# Shaping a nanobody against a bacterial MarR family regulator

A tryptophan on a β-strand, with lysine-rich sequence nearby, marks this site on a bacterial EPS-associated transcriptional regulator of the MarR family. The binder was a 124-residue nanobody (VHH), numbered sequentially along its chain rather than by an antibody scheme. All structures and outcomes here were computed, and none was measured.

Target sequence: MIEYKIIKEIERNGAHTQRSLAETLNVSLGRINYIMAGFIKIGAIQAKKVRDHHDKIRWRYYLTTKGIAEKMRLAQEYFALLSSEYDEVKRDLQVLENLNK

Starting nanobody: QVQLVESGGGSVQAGGSLRLSCAASGSTIDDYIMAWFRQAPGKGREGVAVILETGLYRDAVKGRFTISQDNAKNTLYLQMNSLKPEDTAMYYCAATDINTMYGYVLDVSSIKYWGQGTQVTVSS

The tryptophan, target W59, lay against binder I33, L52 and E53. CDR2 also reached a target helix carrying A37, I40 and K41, while CDR1 and CDR3 met the strand running from Q46 to R51. Each candidate was made from, and compared with, the best design so far, called the template.

## The CDR1 charges and the CDR2 contacts

D30N/I98E gave a predicted loss. In CDR1, N30 kept a backbone hydrogen bond to target K49 and touched target I57, but lacked the charge for aspartate's salt bridge. In CDR3, E98 gave up isoleucine's packing with K49. New hydrogen bonds elsewhere apparently did not compensate, and the template stayed.

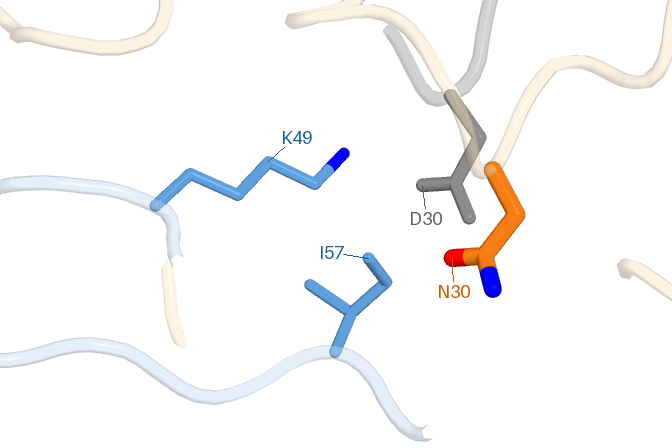
D30N near target K49 and I57, with the old side chain gray, the new one orange and target residues blue. These views use one predicted model apiece and draw its polar contacts as dashes; only those that persist from model to model count as bonds in the text.

I51V/E53R/L56I, all in CDR2, was predicted to diminish binding sharply, and no reliable complex emerged. E53 had hydrogen-bonded to target Y61 and the Q18 backbone. Arginine reverses its charge and plausibly could not replace it, although reshaping L56 at the helix may also have mattered.

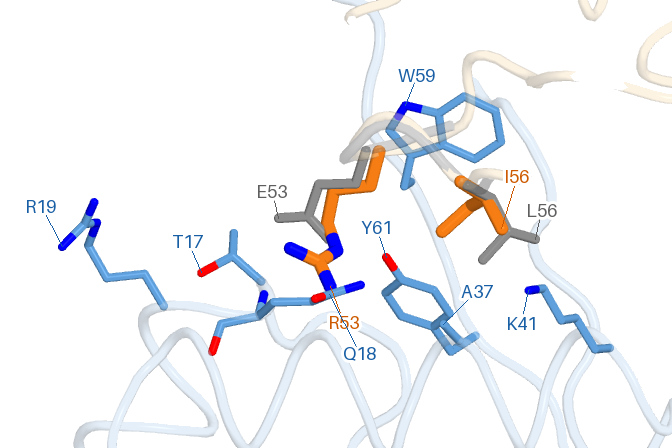
E53R and L56I laid onto the template's pose, near target Q18, A37, K41 and Y61.

D30Y/L56Q/G103A brought a large predicted loss, again without a trustworthy pose. It removed the acid paired with target K49, put a polar amide where leucine had met A37 and I40, and enlarged a CDR3 glycine that grazed I40.

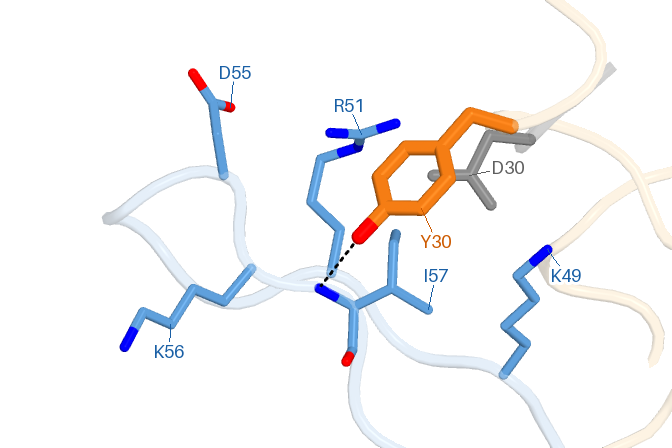
D30Y with target K49, R51 and I57.

For I29V/E53A/I98T, the predicted loss was also large, and the nanobody could not be placed with confidence. Alanine cannot make the side-chain hydrogen bonds of E53, and threonine offers target K49 less nonpolar surface than isoleucine. I29, in CDR1, had been only a marginal contact.

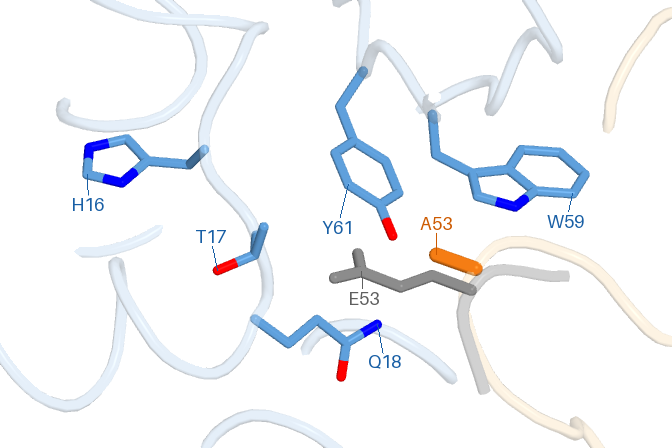
E53A overlaid on the template's pose, beside target T17, Q18, W59 and Y61.

Y32V/L56G/Y102F was predicted to diminish binding greatly and left the pose unresolved. Y32 had a backbone hydrogen bond to target K49, whereas Y102 only brushed Q46 and A47. Glycine removed the whole side chain that had rested against the helix, a plausible but unisolated cause.

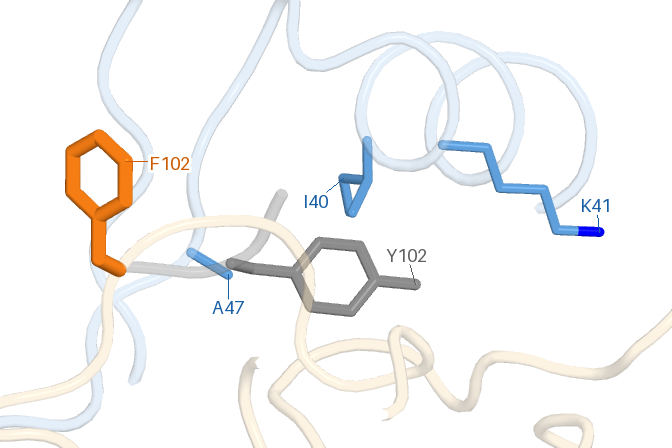
Y102F placed on the template's pose, near target I40, K41 and A47.

## CDR3 along the strand and the helix

T96A/I98M produced a predicted gain and became the template. Position 96 made no lasting target contact with either side chain. Where isoleucine had reached only K49, M98 lay across target K49, V50, R51 and I57. Its flexible, unbranched chain probably suited the nonpolar stems of the basic residues, though T96A may have contributed indirectly.

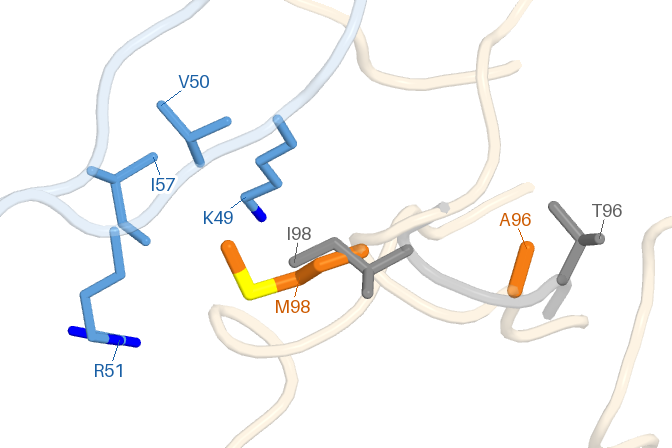
I98M and T96A with target K49, V50, R51 and I57.

G55P/Y102S was predicted to boost binding and was carried forward. In the template, Y102 had paired backbone to backbone with target A47; S102 instead made a backbone hydrogen bond to Q46. Binder V105 gained contact with I40, while M101 lost K48. P55 stayed clear of the target, so any benefit from it may have come from stiffening CDR2.

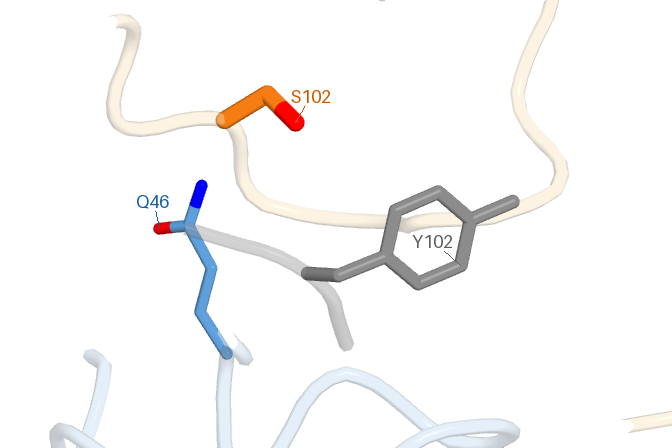
Y102S near target Q46, with the old binder laid onto the new pose.

L56V/M98W led to a predicted loss and was set aside. The shorter V56 still touched target A37 and K41 but no longer reached I40. W98 lay against Q46 and K48 instead of K49, V50 and R51, suggesting that the rigid ring did not fit where methionine had.

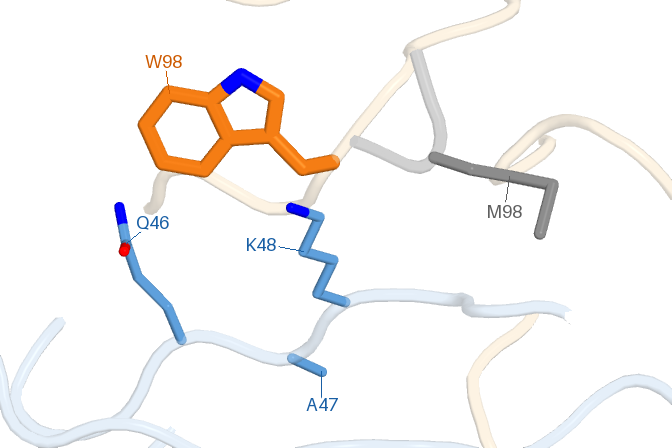
M98W beside target Q46, A47 and K48, with the old binder laid onto the new pose.

D59Q/Y104A left predicted binding about level, so the template was unchanged. Binder D59 lost its salt bridge to target K41, and A104 gave up tyrosine's contacts with I42, G43 and K66, including a hydrogen bond to K66. These interactions looked useful but appeared dispensable in this setting.

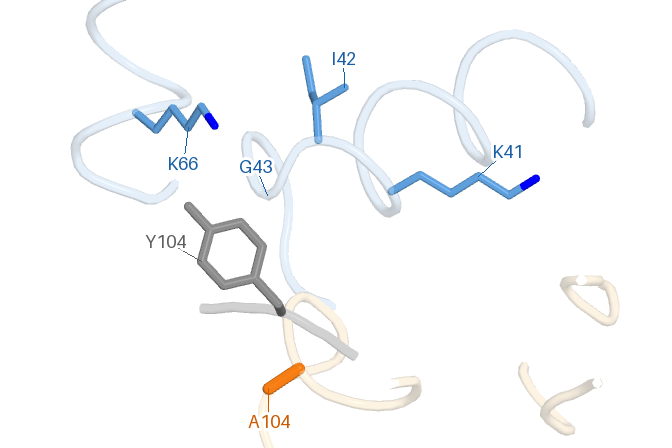
Y104A with target K41, I42, G43 and K66.

With I33T/Y104F/V105P came a predicted gain, and this candidate became the template. In CDR1, T33 kept target W59 but let go of K49. F104, lacking the hydroxyl, moved from the K66 area to K41, and P105 left I40. Binder N99 and S102 gained backbone pairing with target K49 and A47, and M101 regained K48, although L56 lost K41. A better fit along the strand may explain the gain, but no single mutation could be credited.

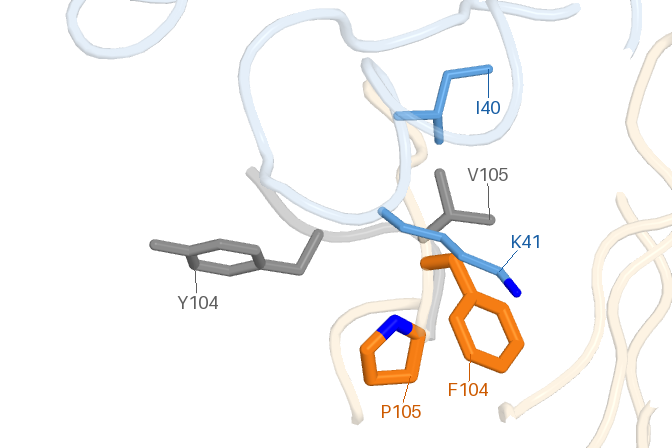
Y104F and V105P near target I40 and K41, with the old binder laid onto the new pose.

## CDR2 between the tryptophan and the helix

L52V/E53N/S102R caused a large predicted loss, with no dependable binding mode. L52 had spanned target I40 and W59, a gap valine may be too short to fill. Asparagine shortened and neutralized position 53, and R102 brought positive charge to an already basic strand.

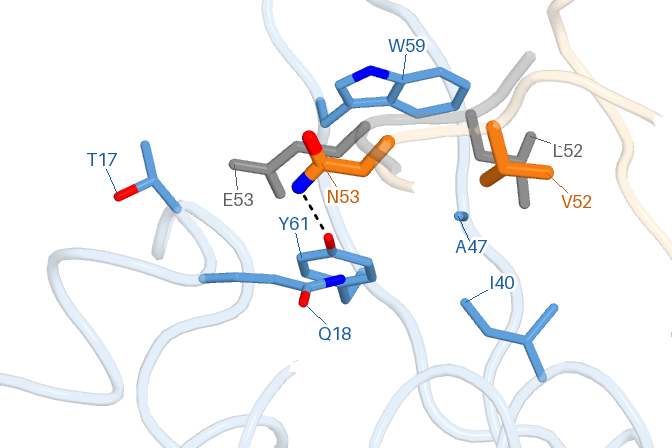
E53N and L52V among target Q18, I40, W59 and Y61.

D30S/L52W was predicted to diminish binding severely and yielded no convincing complex. Serine could not supply the salt bridge to target K49, and tryptophan, though hydrophobic, may have crowded the space between I40 and W59.

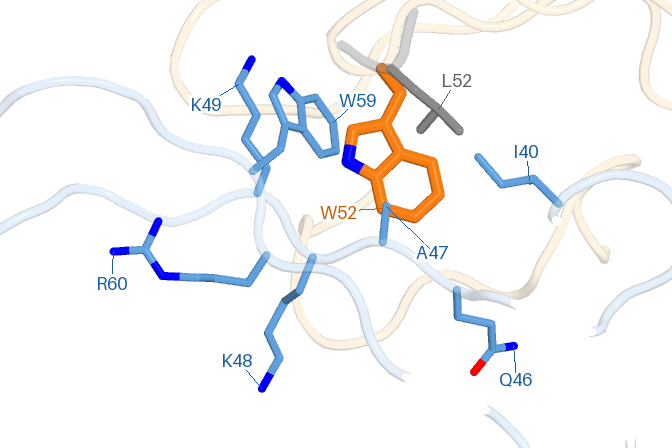
L52W superimposed on the template's pose, near target I40, K49 and W59.

L56A/T100I showed a large predicted loss. A56 lost leucine's contacts with target A37 and I40, and the neighboring binder Y57 lost its backbone hydrogen bond to K41. CDR3 position 100 remained peripheral, so a weakened hold on the helix seemed the likelier explanation.

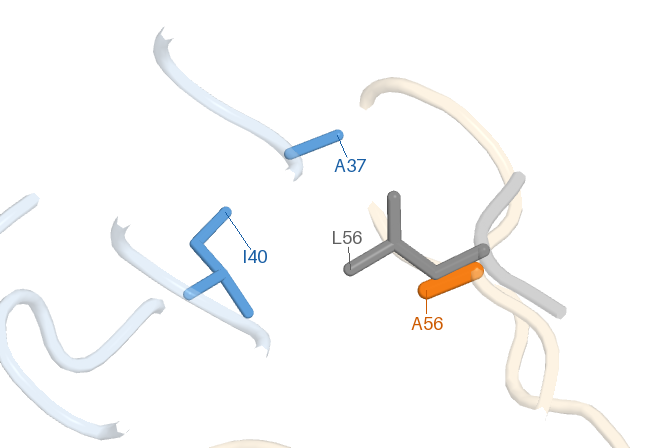
L56A facing target A37 and I40.

The predicted loss for L56W/M98N/T100Y was likewise large. W56 made no stable contact despite its size, and binder L52 lost I40 while Y57 and D59 lost their bonds to K41. N98 paired with the target K49 backbone but no longer covered V50, R51 or I57. Y100 only skimmed Q46.

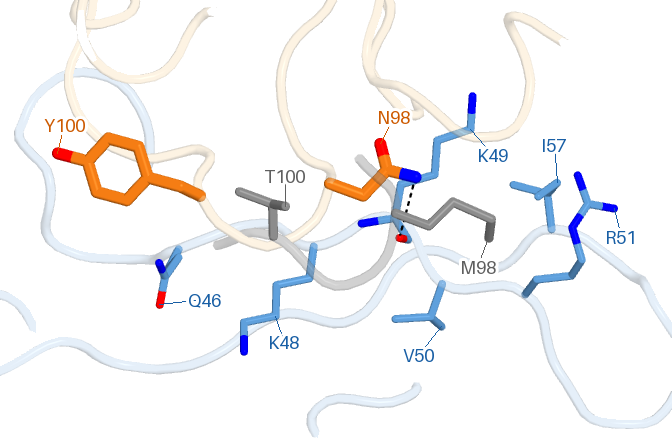
M98N and T100Y along target Q46, K48, K49, V50, R51 and I57.

Y32I/L52R was predicted to diminish binding steeply, and its pose could not be established. Arginine put a charge where leucine had met the nonpolar I40 and W59 of the target, probably a costly exchange. Replacing Y32 may also have disturbed its backbone bond to K49.

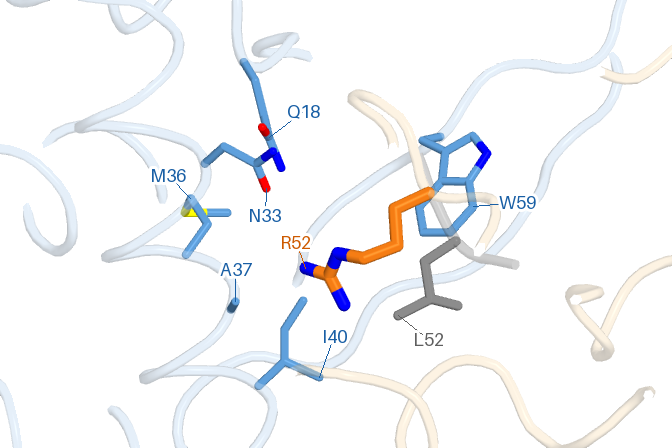
L52R near target N33, M36, I40 and W59.

## The basic strand and the polar rim

I29V/D31L resulted in a large predicted loss. L31 could not keep aspartate's salt bridge to target R51, and V29 lost a faint contact with K49. The effects spread: binder D30 lost its salt bridge, M98 lost R51, and N99 lost its backbone pairing. This suggested that D31 helped hold both CDR1 and CDR3 against the strand.

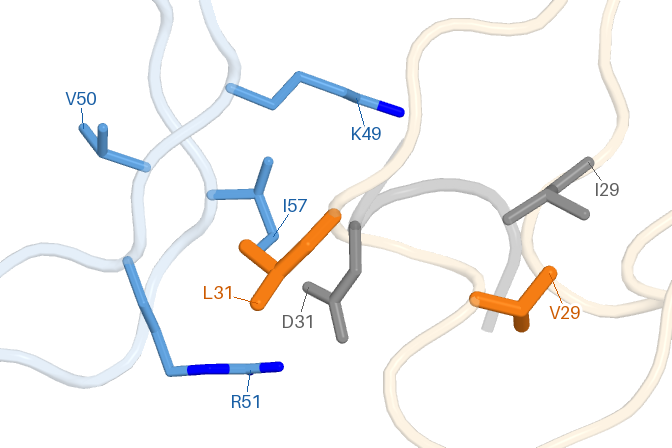
D31L and I29V near target K49, R51 and I57, with the old binder laid onto the new pose.

E53Q/S102D incurred a large predicted loss and gave no credible pose. Glutamine keeps the shape of glutamate but not its charge, which may weaken the hydrogen bonds to target Q18 and Y61. D102 could also have upset the backbone pairing with A47.

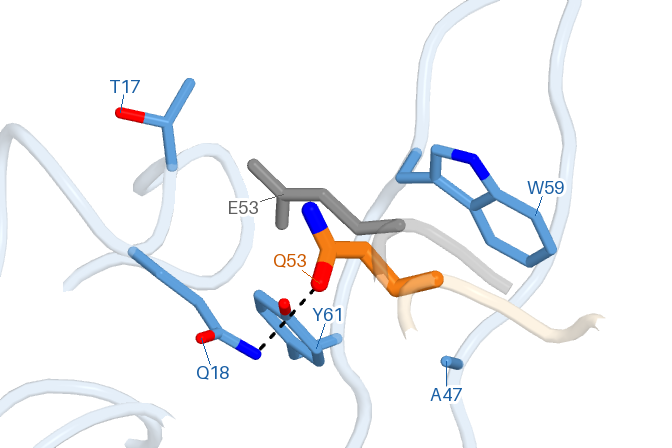
E53Q with target T17, Q18, W59 and Y61.

D30E/T54I/N99P was predicted to diminish binding greatly, and the pose shifted. E30 kept its charge and backbone bond but lost the salt bridge to target K49. Proline has no backbone NH, and P99 lost the pairing with K49. In CDR2, I54 made fuller contact with target Q18, L29 and N33, but binder L52 and Y57 lost their holds on the helix.

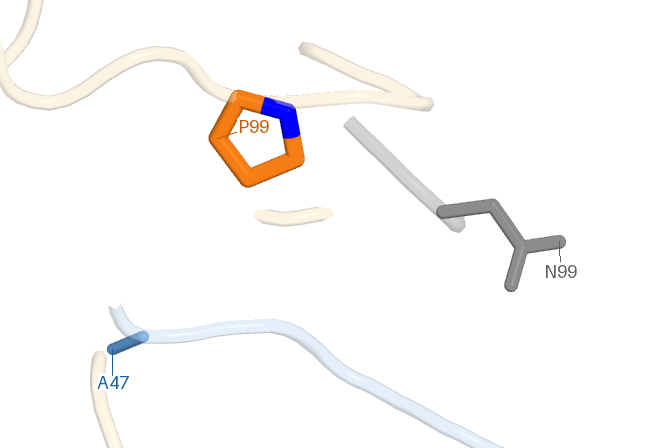
N99P near target A47, with the old binder laid onto the new pose.

I51K/E53D/M101I gave a large predicted loss, with no well-defined complex. D53 kept the charge but may have fallen short of target Q18 and Y61. K51 added a charge at a position just touching W59, and branched I101 replaced a methionine that had met target Q46, K48 and Y62.

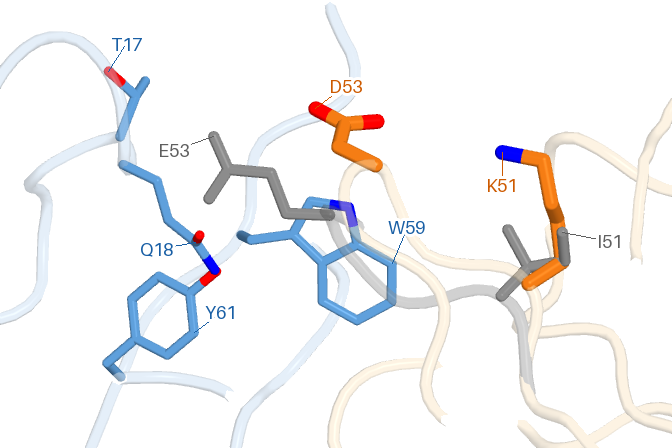
E53D and I51K laid onto the template's pose, near target T17, Q18, W59 and Y61.

## What the target wants from a binder

The best design combined T96A/I98M, G55P/Y102S and I33T/Y104F/V105P. It showed a large predicted gain over the start, with a confidently modelled interface.

Final nanobody: QVQLVESGGGSVQAGGSLRLSCAASGSTIDDYTMAWFRQAPGKGREGVAVILETPLYRDAVKGRFTISQDNAKNTLYLQMNSLKPEDTAMYYCAAADMNTMSGFPLDVSSIKYWGQGTQVTVSS

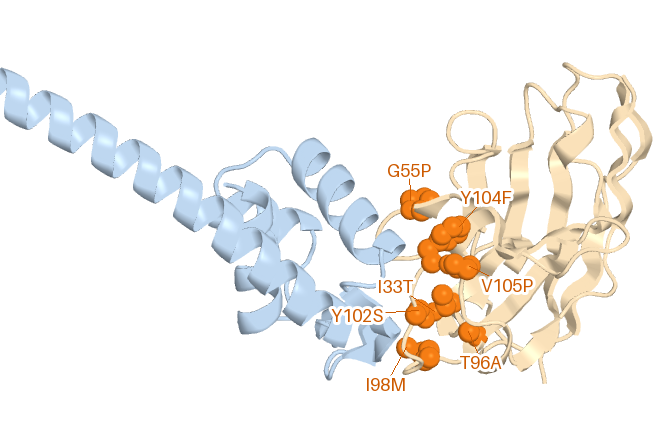
The final complex, with the target pale blue, the binder pale orange and side chains that differ from the start as orange spheres.

Along the target's basic strand, the predictions favored aspartates at binder positions 30 and 31, paired with K49 and R51. They also favored a flexible, nonpolar methionine at 98, lying across K49, V50, R51 and I57. Backbone hydrogen bonds from Y32, N99 and S102 completed this edge, with M101 against target Q46, K48 and Y62.

Around the tryptophan and the helix, they favored leucine at binder 52, between target I40 and W59, and leucine at 56, against A37 and I40. Glutamate was preferred at 53, reaching Q18 and Y61, and every candidate that replaced L52 or E53 lost its reliable pose. Positions 33, 55, 59, 96, 102, 104 and 105 accepted at least one alternative.

The predictions argued against removing the CDR1 acids, resizing either CDR2 leucine or making it polar, placing proline at 99, and assuming that a similar residue could stand in for E53. Because mutations always came in groups, these preferences are inferences from patterns across candidates.